Q: The target is lysine 2,3-aminomutase: MLKHINDKAKIWAKLWQKQIALGIVPYYMFVERDTGAKKYFEVPLYKAWSIYQQALQKVGGLGRTVRGPSMSANPGKVEVLGTNQINGEKVFILCVIQASNPDWTYRPFFAKYPETATWLNHLQPLEEEHFFFEEVKEASSN

The starting design is a 65-residue minibinder: NSEEEIARNPRYGDAVDFIRLARRLGVRSAFVVREPSKDSPDFVQVEIVKPDGSTLAVDIRLIPN

The two are predicted to dock like this:
């Protein structure tokens, strides 16, 4: 998903409807990382989730094959399963759905996010210092 | 009864941890709503109901024996 290009629910819904009409199963909505100056094309992850939900509403039941917004990040393919604001805390629910280490997959986790977060490395674990798939230095044991 | 059995089963460790953390975050409810089946023998489904009444269903892999 790229800001100013396809950051609208109607665009994704039309794409998925065309794929279905061609006998193609819509499956992924990728979030893209903009490495350019000023981060012009980046979309906040919470907006990507909102756009995903709105697009699903437009396509109905036939389009519900599409996974939530997904990042091709260092641990592997990471899907946003949902967002929530509970007791004033903004939280994503996420899952690694594909990784070289299979022990990391299908272990849902929570992450705090600033509204400006556009990628996995902008997120923080809810309670621990590092996510379970991150290399852990033993700082607490020192 | 069923919740107590799930809490005692080591294979449900990740699902139990997810449920406990979701409840601590203040969801209205969090439960296992689908147990393993012939078509999904290594997965369970947990449903959470958020404070706004919306729901999320998550497939969680059971811990291997």
């Amino acid at each position: 998903m790229l800001k100013h290009i396809n950051d609208k629910a109607k665009i994704w819904a039309k794409l998925w409807q065309k794929q279905i009409a061609l006998g193609i199963v819509p499956y992924y909505m990728f979030v893209e990382r903009d490495t350019g100056a000023k981060k012009y094309f980046e979309v906040p992850l919470y907006k990507a989730w909102s756009i995903y939900q709105q697009a699903l509403q437009k396509v109905g039941g036939l389009g519900r094959t599409v996974r939530g917004p997904s990042m091709s990040a260092n641990p592997g393919k990471v899907e946003v399963l949902g967002t929530n604001q509970i007791n004033g805390e903004k939280v994503f629910i996420l899952c690694v759905i594909q990784a070289s280490n299979p022990d990391w997959t299908y272990r849902p986790f929570f992450a705090k996010y600033p509204e400006t977060a556009t990628w996995l490395n902008h997120l923080q674990p809810l309670e621990e210092e590092h996510f379970f798939f991150e290399e852990v230095k033993e700082a607490s044991s020192n | 009864n069923s919740e107590e059995e799930i809490a005692r089963n080591p294979r449900y460790g990740d699902a139990v941890d997810f449920i406990r953390l979701a409840r601590r975050l203040g969801v209205r409810s969090a439960f296992v709503v689908r147990e393993p089946s012939k078509d999904s023998p290594d997965f369970v489904q947990v449903e959470i109901v958020k404070p706004d009444g919306s729901t999320l269903a998550v497939d969680i892999r059971l811990i291997p024996n």

How does it sit?

A: Its second helix and two strands cover a largely hydrophobic patch of target strands and loops, including Leu81, Ile93, Pro108 and Phe110. Binder Asp14 and Arg24 form salt bridges with target Arg107 and Glu127. All structures, and all verdicts on binding, are computed rather than measured. Each candidate is built on the best design so far, the reference. Residues named here with numbers above 65 are the target's, and the rest are the binder's.

Q: Take p.Arg24Tyr, replacing Glu127's partner on helix 2. True or false: it binds less tightly than the reference.

A: True, as predicted. No reliable placement emerges. Neutral tyrosine cannot form the salt bridge, which probably contributes.

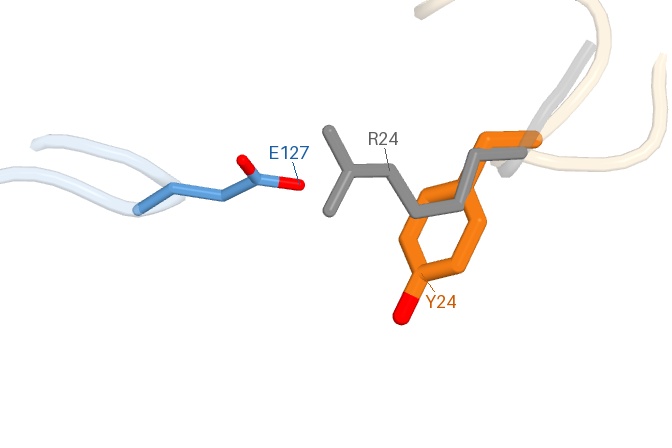
Substitution p.Arg24Tyr beside target Glu127, with the old side chain gray, the new one orange and target residues blue. These views use one predicted model apiece and draw its polar contacts as dashes; the description keeps to bonds found in a majority of the models.

Q: Next, p.Asp59Trp with p.Ile63Leu. Asp59 on strand 3 grazes Tyr106, and loop residue Ile63 has no lasting contact. I need at least the reference's binding. Does this clear that bar?

A: Yes, it is predicted to surpass it, and becomes the reference. Trp59 only brushes Tyr106 and Pro108, and Leu63 stays unengaged. The contacts don't explain the gain, and neither substitution can be credited alone.

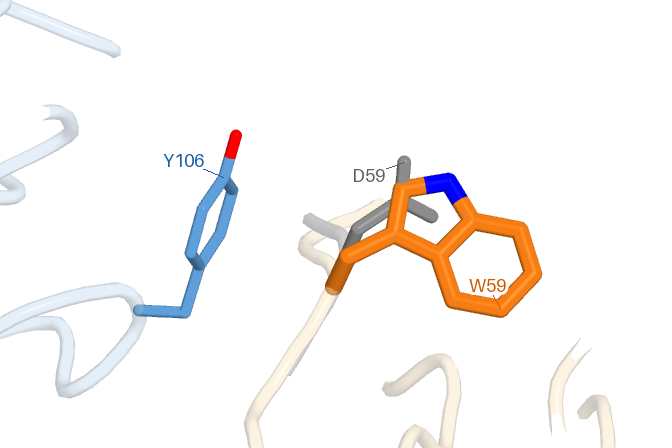
Substitution p.Asp59Trp beside target Tyr106.

Q: Phe18 on helix 2 rests against Ile93, Pro108 and Phe110. How does p.Phe18Ala affect the thermodynamic favourability of binding?

A: Computed favourability drops sharply, with no dependable pose. A methyl group presumably leaves the ring's hydrophobic space unfilled.

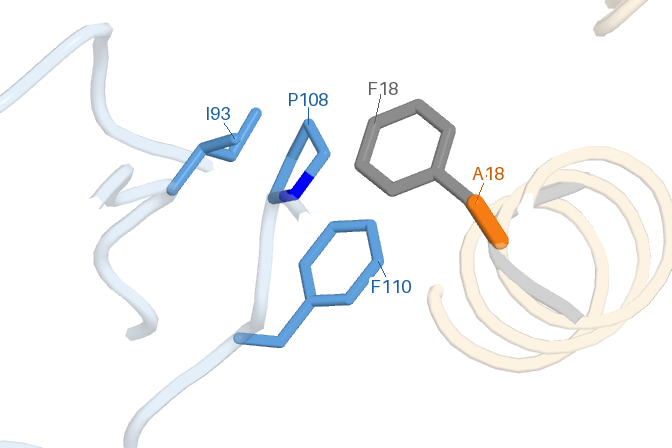
Substitution p.Phe18Ala, overlaid on the earlier pose, with target Ile93, Pro108 and Phe110.

Q: Phe43 on strand 2 lies against Tyr106. What happens to binding with p.Phe43Met?

A: It is expected to fall. Met43 still meets Tyr106, but may fit it less well than a ring. Elsewhere, Arg20 gains a salt bridge to Glu127, Leu21 loses Leu126, and Arg61 nears the like-charged Arg107.

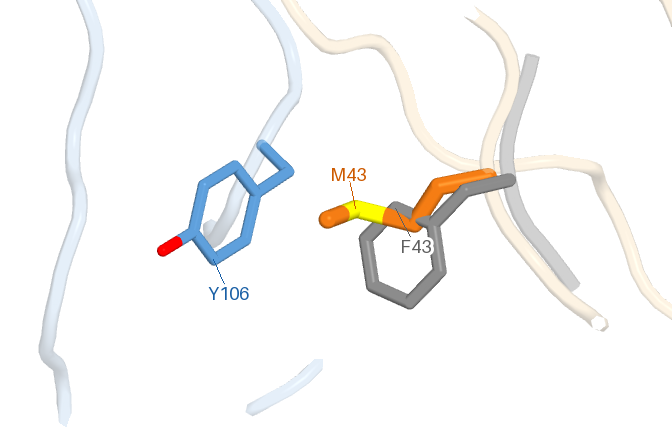
Substitution p.Phe43Met beside target Tyr106.

Q: True or false: p.Arg24His, at the bridge to Glu127, loosens binding.

A: True, in the prediction. His24 scarcely reaches Glu127, and Leu21 loses Leu126. Histidine, shorter and mostly neutral, seems a poor partner for that carboxylate.

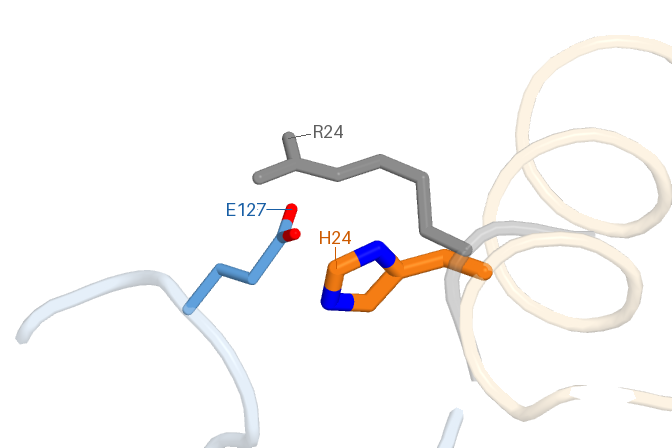
Substitution p.Arg24His beside target Glu127.

Q: Combining p.Phe18Asp and p.Phe43Ile changes the rings facing the Phe110 patch and Tyr106. Does that at least match the reference?

A: No, predicted binding falls far short, and the binder's position is uncertain. Burying a charge is a plausible cause, though this candidate cannot separate the substitutions.

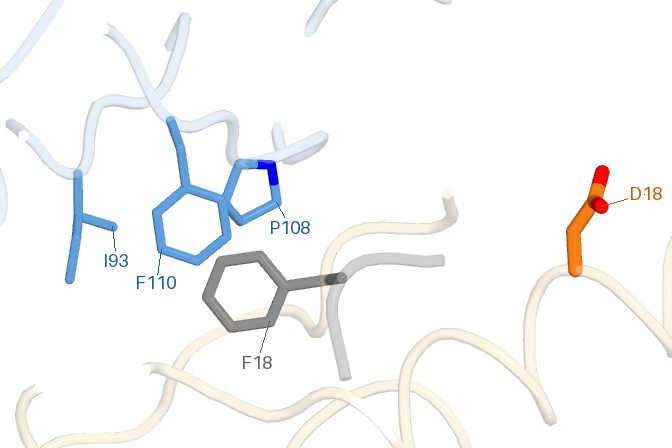
Substitution p.Phe18Asp, overlaid on the earlier pose, with target Ile93, Pro108 and Phe110.

Q: Asp14 on helix 2 leans on Arg107 and pairs with its charge. How does p.Asp14Asn affect favourability?

A: It goes up in the model, making this the reference. Asn14 still lies against Arg107 and hydrogen-bonds to it. A neutral amide may cost less to strip of water than a carboxylate.

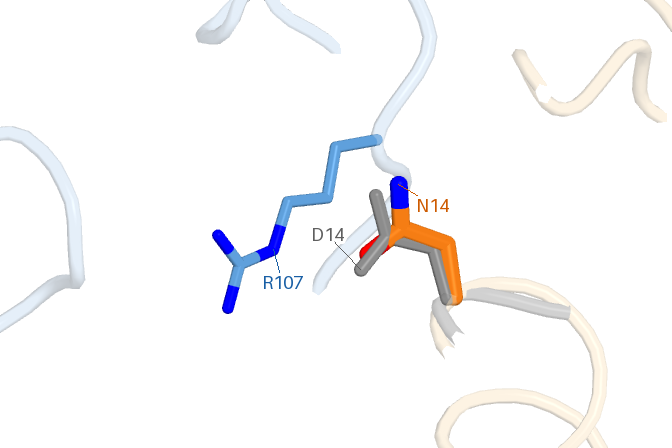
Substitution p.Asp14Asn beside target Arg107.

Q: What happens with p.Phe18Arg, where the ring meets Ile93, Pro108 and Phe110?

A: Predicted binding drops steeply, and no convincing arrangement appears. These nonpolar neighbours probably cannot compensate for a buried positive charge.

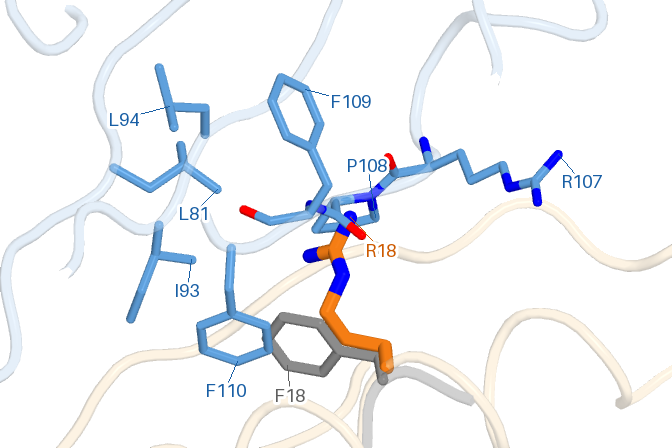
Substitution p.Phe18Arg, overlaid on the earlier pose, with target residues including Ile93, Arg107, Pro108 and Phe110.

Q: Phe43 contacts Tyr106, and Leu56 on strand 3 contacts Leu81 and Ile93. True or false: p.Phe43Val with p.Leu56Val binds less tightly.

A: True, by a large computed margin. Both valines only skim their partners and look too short, though their shares of the loss are unknown.

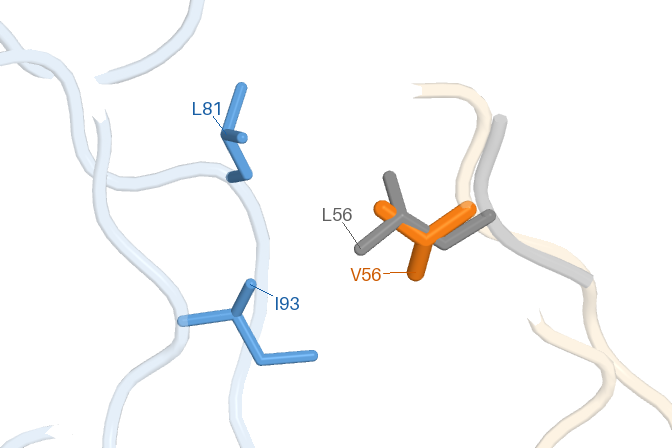
Substitution p.Leu56Val beside target Leu81 and Ile93.

Q: Ala22 on helix 2 sits against Phe110. Is p.Ala22Gly at least as good as the reference?

A: No, it is predicted to fall short. Gly22 hardly reaches Phe110. Losing the methyl likely costs packing, and glycine may also loosen the helix.

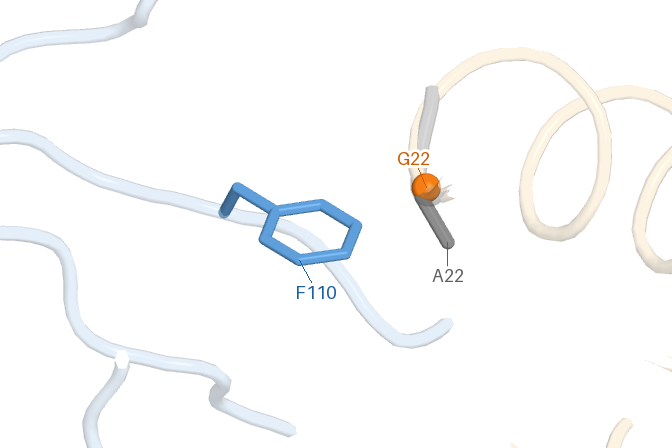
Substitution p.Ala22Gly beside target Phe110.

Q: Ile60 on strand 3 rests on Pro108. How does favourability respond to p.Ile60Tyr?

A: It falls greatly in the model. Tyr60 touches both Arg107 and Pro108, but Lys50 loses its hydrogen bond to Thr83's backbone. The bulkier ring may disturb how the strands sit.

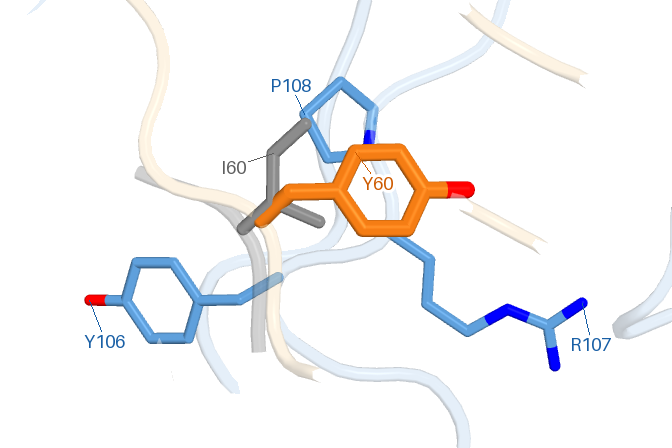
Substitution p.Ile60Tyr beside target Tyr106, Arg107 and Pro108.

Q: What happens with p.Phe18Asp alone, facing Ile93, Pro108 and Phe110?

A: Binding is expected to plunge, with no trustworthy pose. Aspartate here suffices for a large loss, probably by trading hydrophobic packing for an unpaired charge.

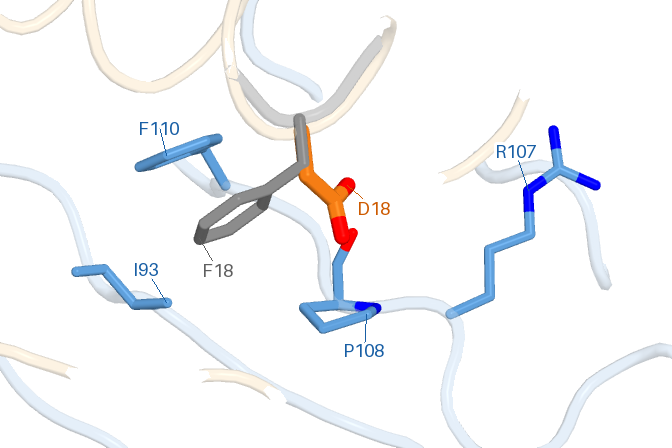
Substitution p.Phe18Asp, overlaid on the earlier pose, with target Ile93, Arg107, Pro108 and Phe110.

Q: Asn14 hydrogen-bonds to Arg107. True or false: p.Asn14Ser weakens binding.

A: True, and the predicted loss is large. Ser14 merely grazes Tyr106 and Pro108, and the binder shifts. Leu25 gains a hydrogen bond to Asn87, and Lys50 trades Thr83 for Asn84 and Gln85, while Phe43 leaves Tyr106 and Leu56 leaves Leu81. Serine may be too short to hold Arg107.

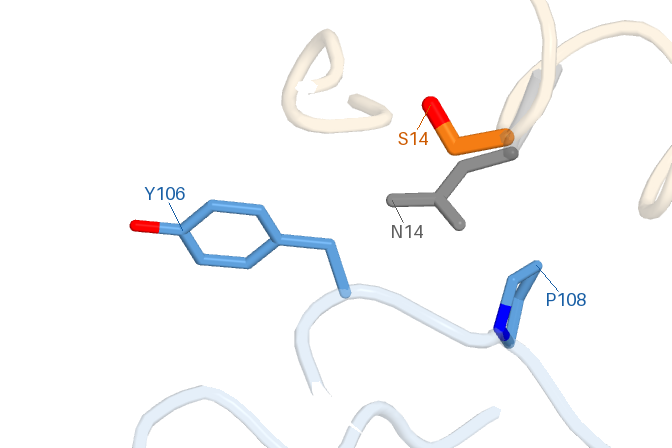
Substitution p.Asn14Ser, with the old binder overlaid on the new pose, beside target Tyr106 and Pro108.

Q: Pairing p.Asn14Glu with p.Ala22Val alters the contacts to Arg107 and Phe110. Does that meet the reference's standard?

A: No, modelled binding is far weaker, with no clear placement. Either longer glutamate or branched valine might fit badly, and neither is tested alone.

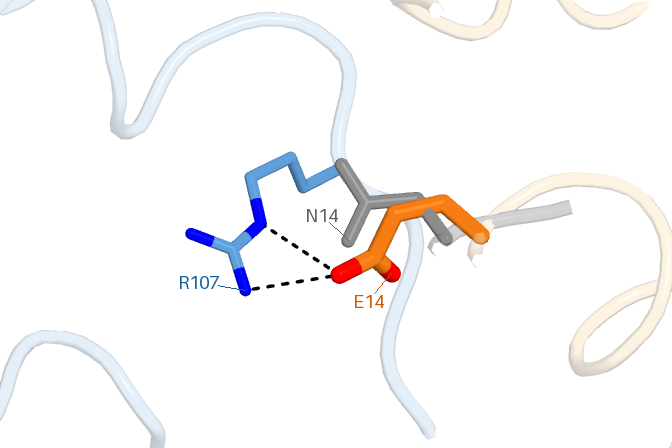
Substitution p.Asn14Glu beside target Arg107.

Q: Arg61 on strand 3 hydrogen-bonds to the backbones of Pro102 and Thr105, and lies against Tyr106, pairing backbone to backbone. How does p.Arg61Thr affect favourability?

A: Computed favourability falls a long way, leaving the pose unresolved. Threonine could keep the backbone pairing, but probably lacks the reach for the other bonds.

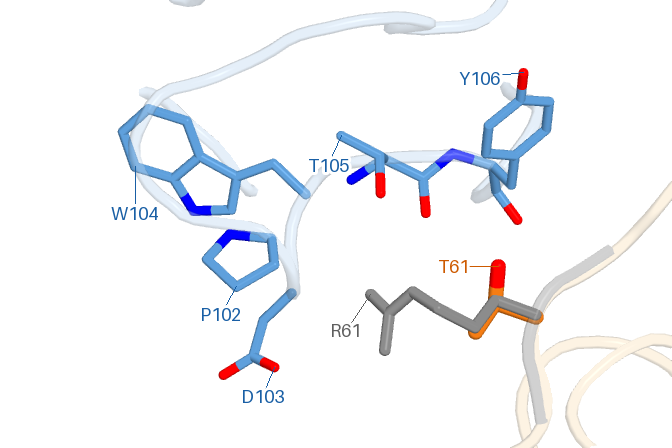
Substitution p.Arg61Thr, overlaid on the earlier pose, with target Pro102 through Tyr106.

Q: What happens when p.Phe18Val replaces the ring against Ile93, Pro108 and Phe110?

A: Predicted binding is much weaker, and no reliable complex emerges. Hydrophobicity alone seems insufficient without the ring's size and shape.

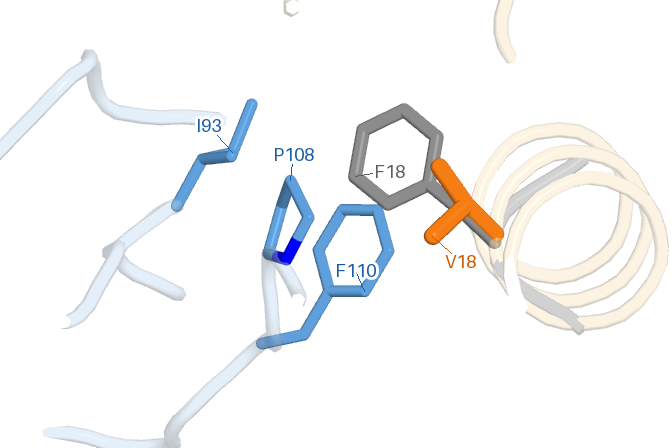
Substitution p.Phe18Val, overlaid on the earlier pose, with target Ile93, Pro108 and Phe110.

Q: Lys50 on strand 2 hydrogen-bonds to Thr83's backbone. True or false: p.Lys50Phe binds less tightly.

A: False; it is predicted to bind more tightly and becomes the reference. Phe50 nestles against Asn84, Ile86 and Ile93, while Ser54 gains a hydrogen bond to Asn84. Covering those isoleucines likely outweighs the lost bond.

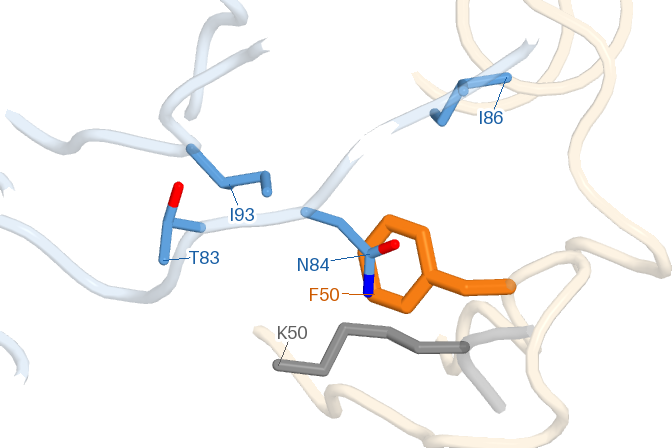
Substitution p.Lys50Phe beside target Thr83, Asn84, Ile86 and Ile93.

Q: On strand 3, Val58 contacts Leu81 and Pro108, while Trp59 brushes Tyr106 and Pro108. Does p.Val58Pro with p.Trp59Asp clear the reference's bar?

A: It roughly matches it in the prediction, so the reference stays. Pro58 keeps only Pro108, and Asp59 brushes the same residues as tryptophan. The effects could be small or could cancel.

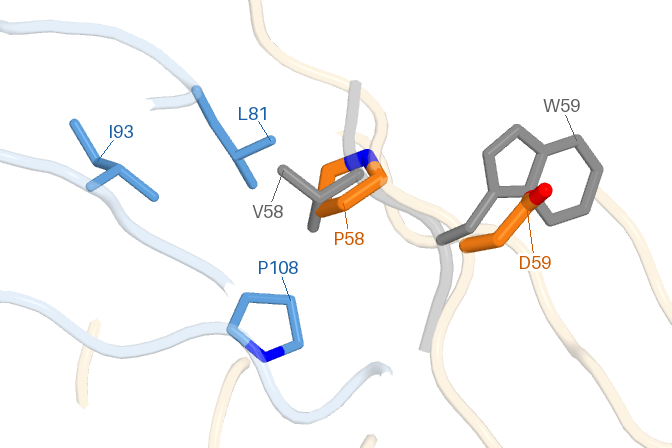
Substitutions p.Val58Pro and p.Trp59Asp beside target Leu81, Ile93 and Pro108.

Q: Which design is best overall?

A: The one carrying p.Asp14Asn, p.Lys50Phe, p.Asp59Trp and p.Ile63Leu. Its interface is confidently modelled, and its predicted binding is far better than the start's.

Its sequence is: NSEEEIARNPRYGNAVDFIRLARRLGVRSAFVVREPSKDSPDFVQVEIVFPDGSTLAVWIRLLPN

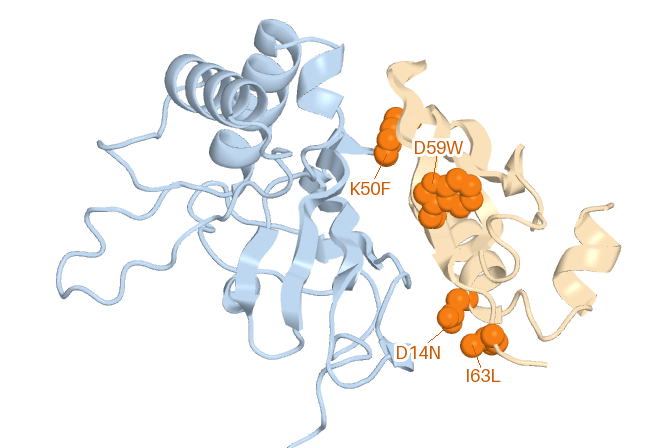
The final complex, with the target pale blue, the binder pale orange and side chains differing from the start as orange spheres.

Q: What does this target want from a binder?

A: The predictions favour a well-filled hydrophobic centre: binder Phe18 against target Ile93, Pro108 and Phe110, Ala22 against Phe110, and Phe50 over Ile86 and Ile93. Around it they favour aromatic Phe43 at Tyr106, Ile60 at Pro108, and probably leucine's reach at position 56. The preferred polar partners are Asn14 for Arg107, positively charged Arg24 for Glu127, and long Arg61 for the backbone at Pro102 and Thr105.

They disfavour charged or small side chains at binder position 18, serine at 14, glycine at 22, losing the charge at 24, a bulky tyrosine at 60 and a short threonine at 61.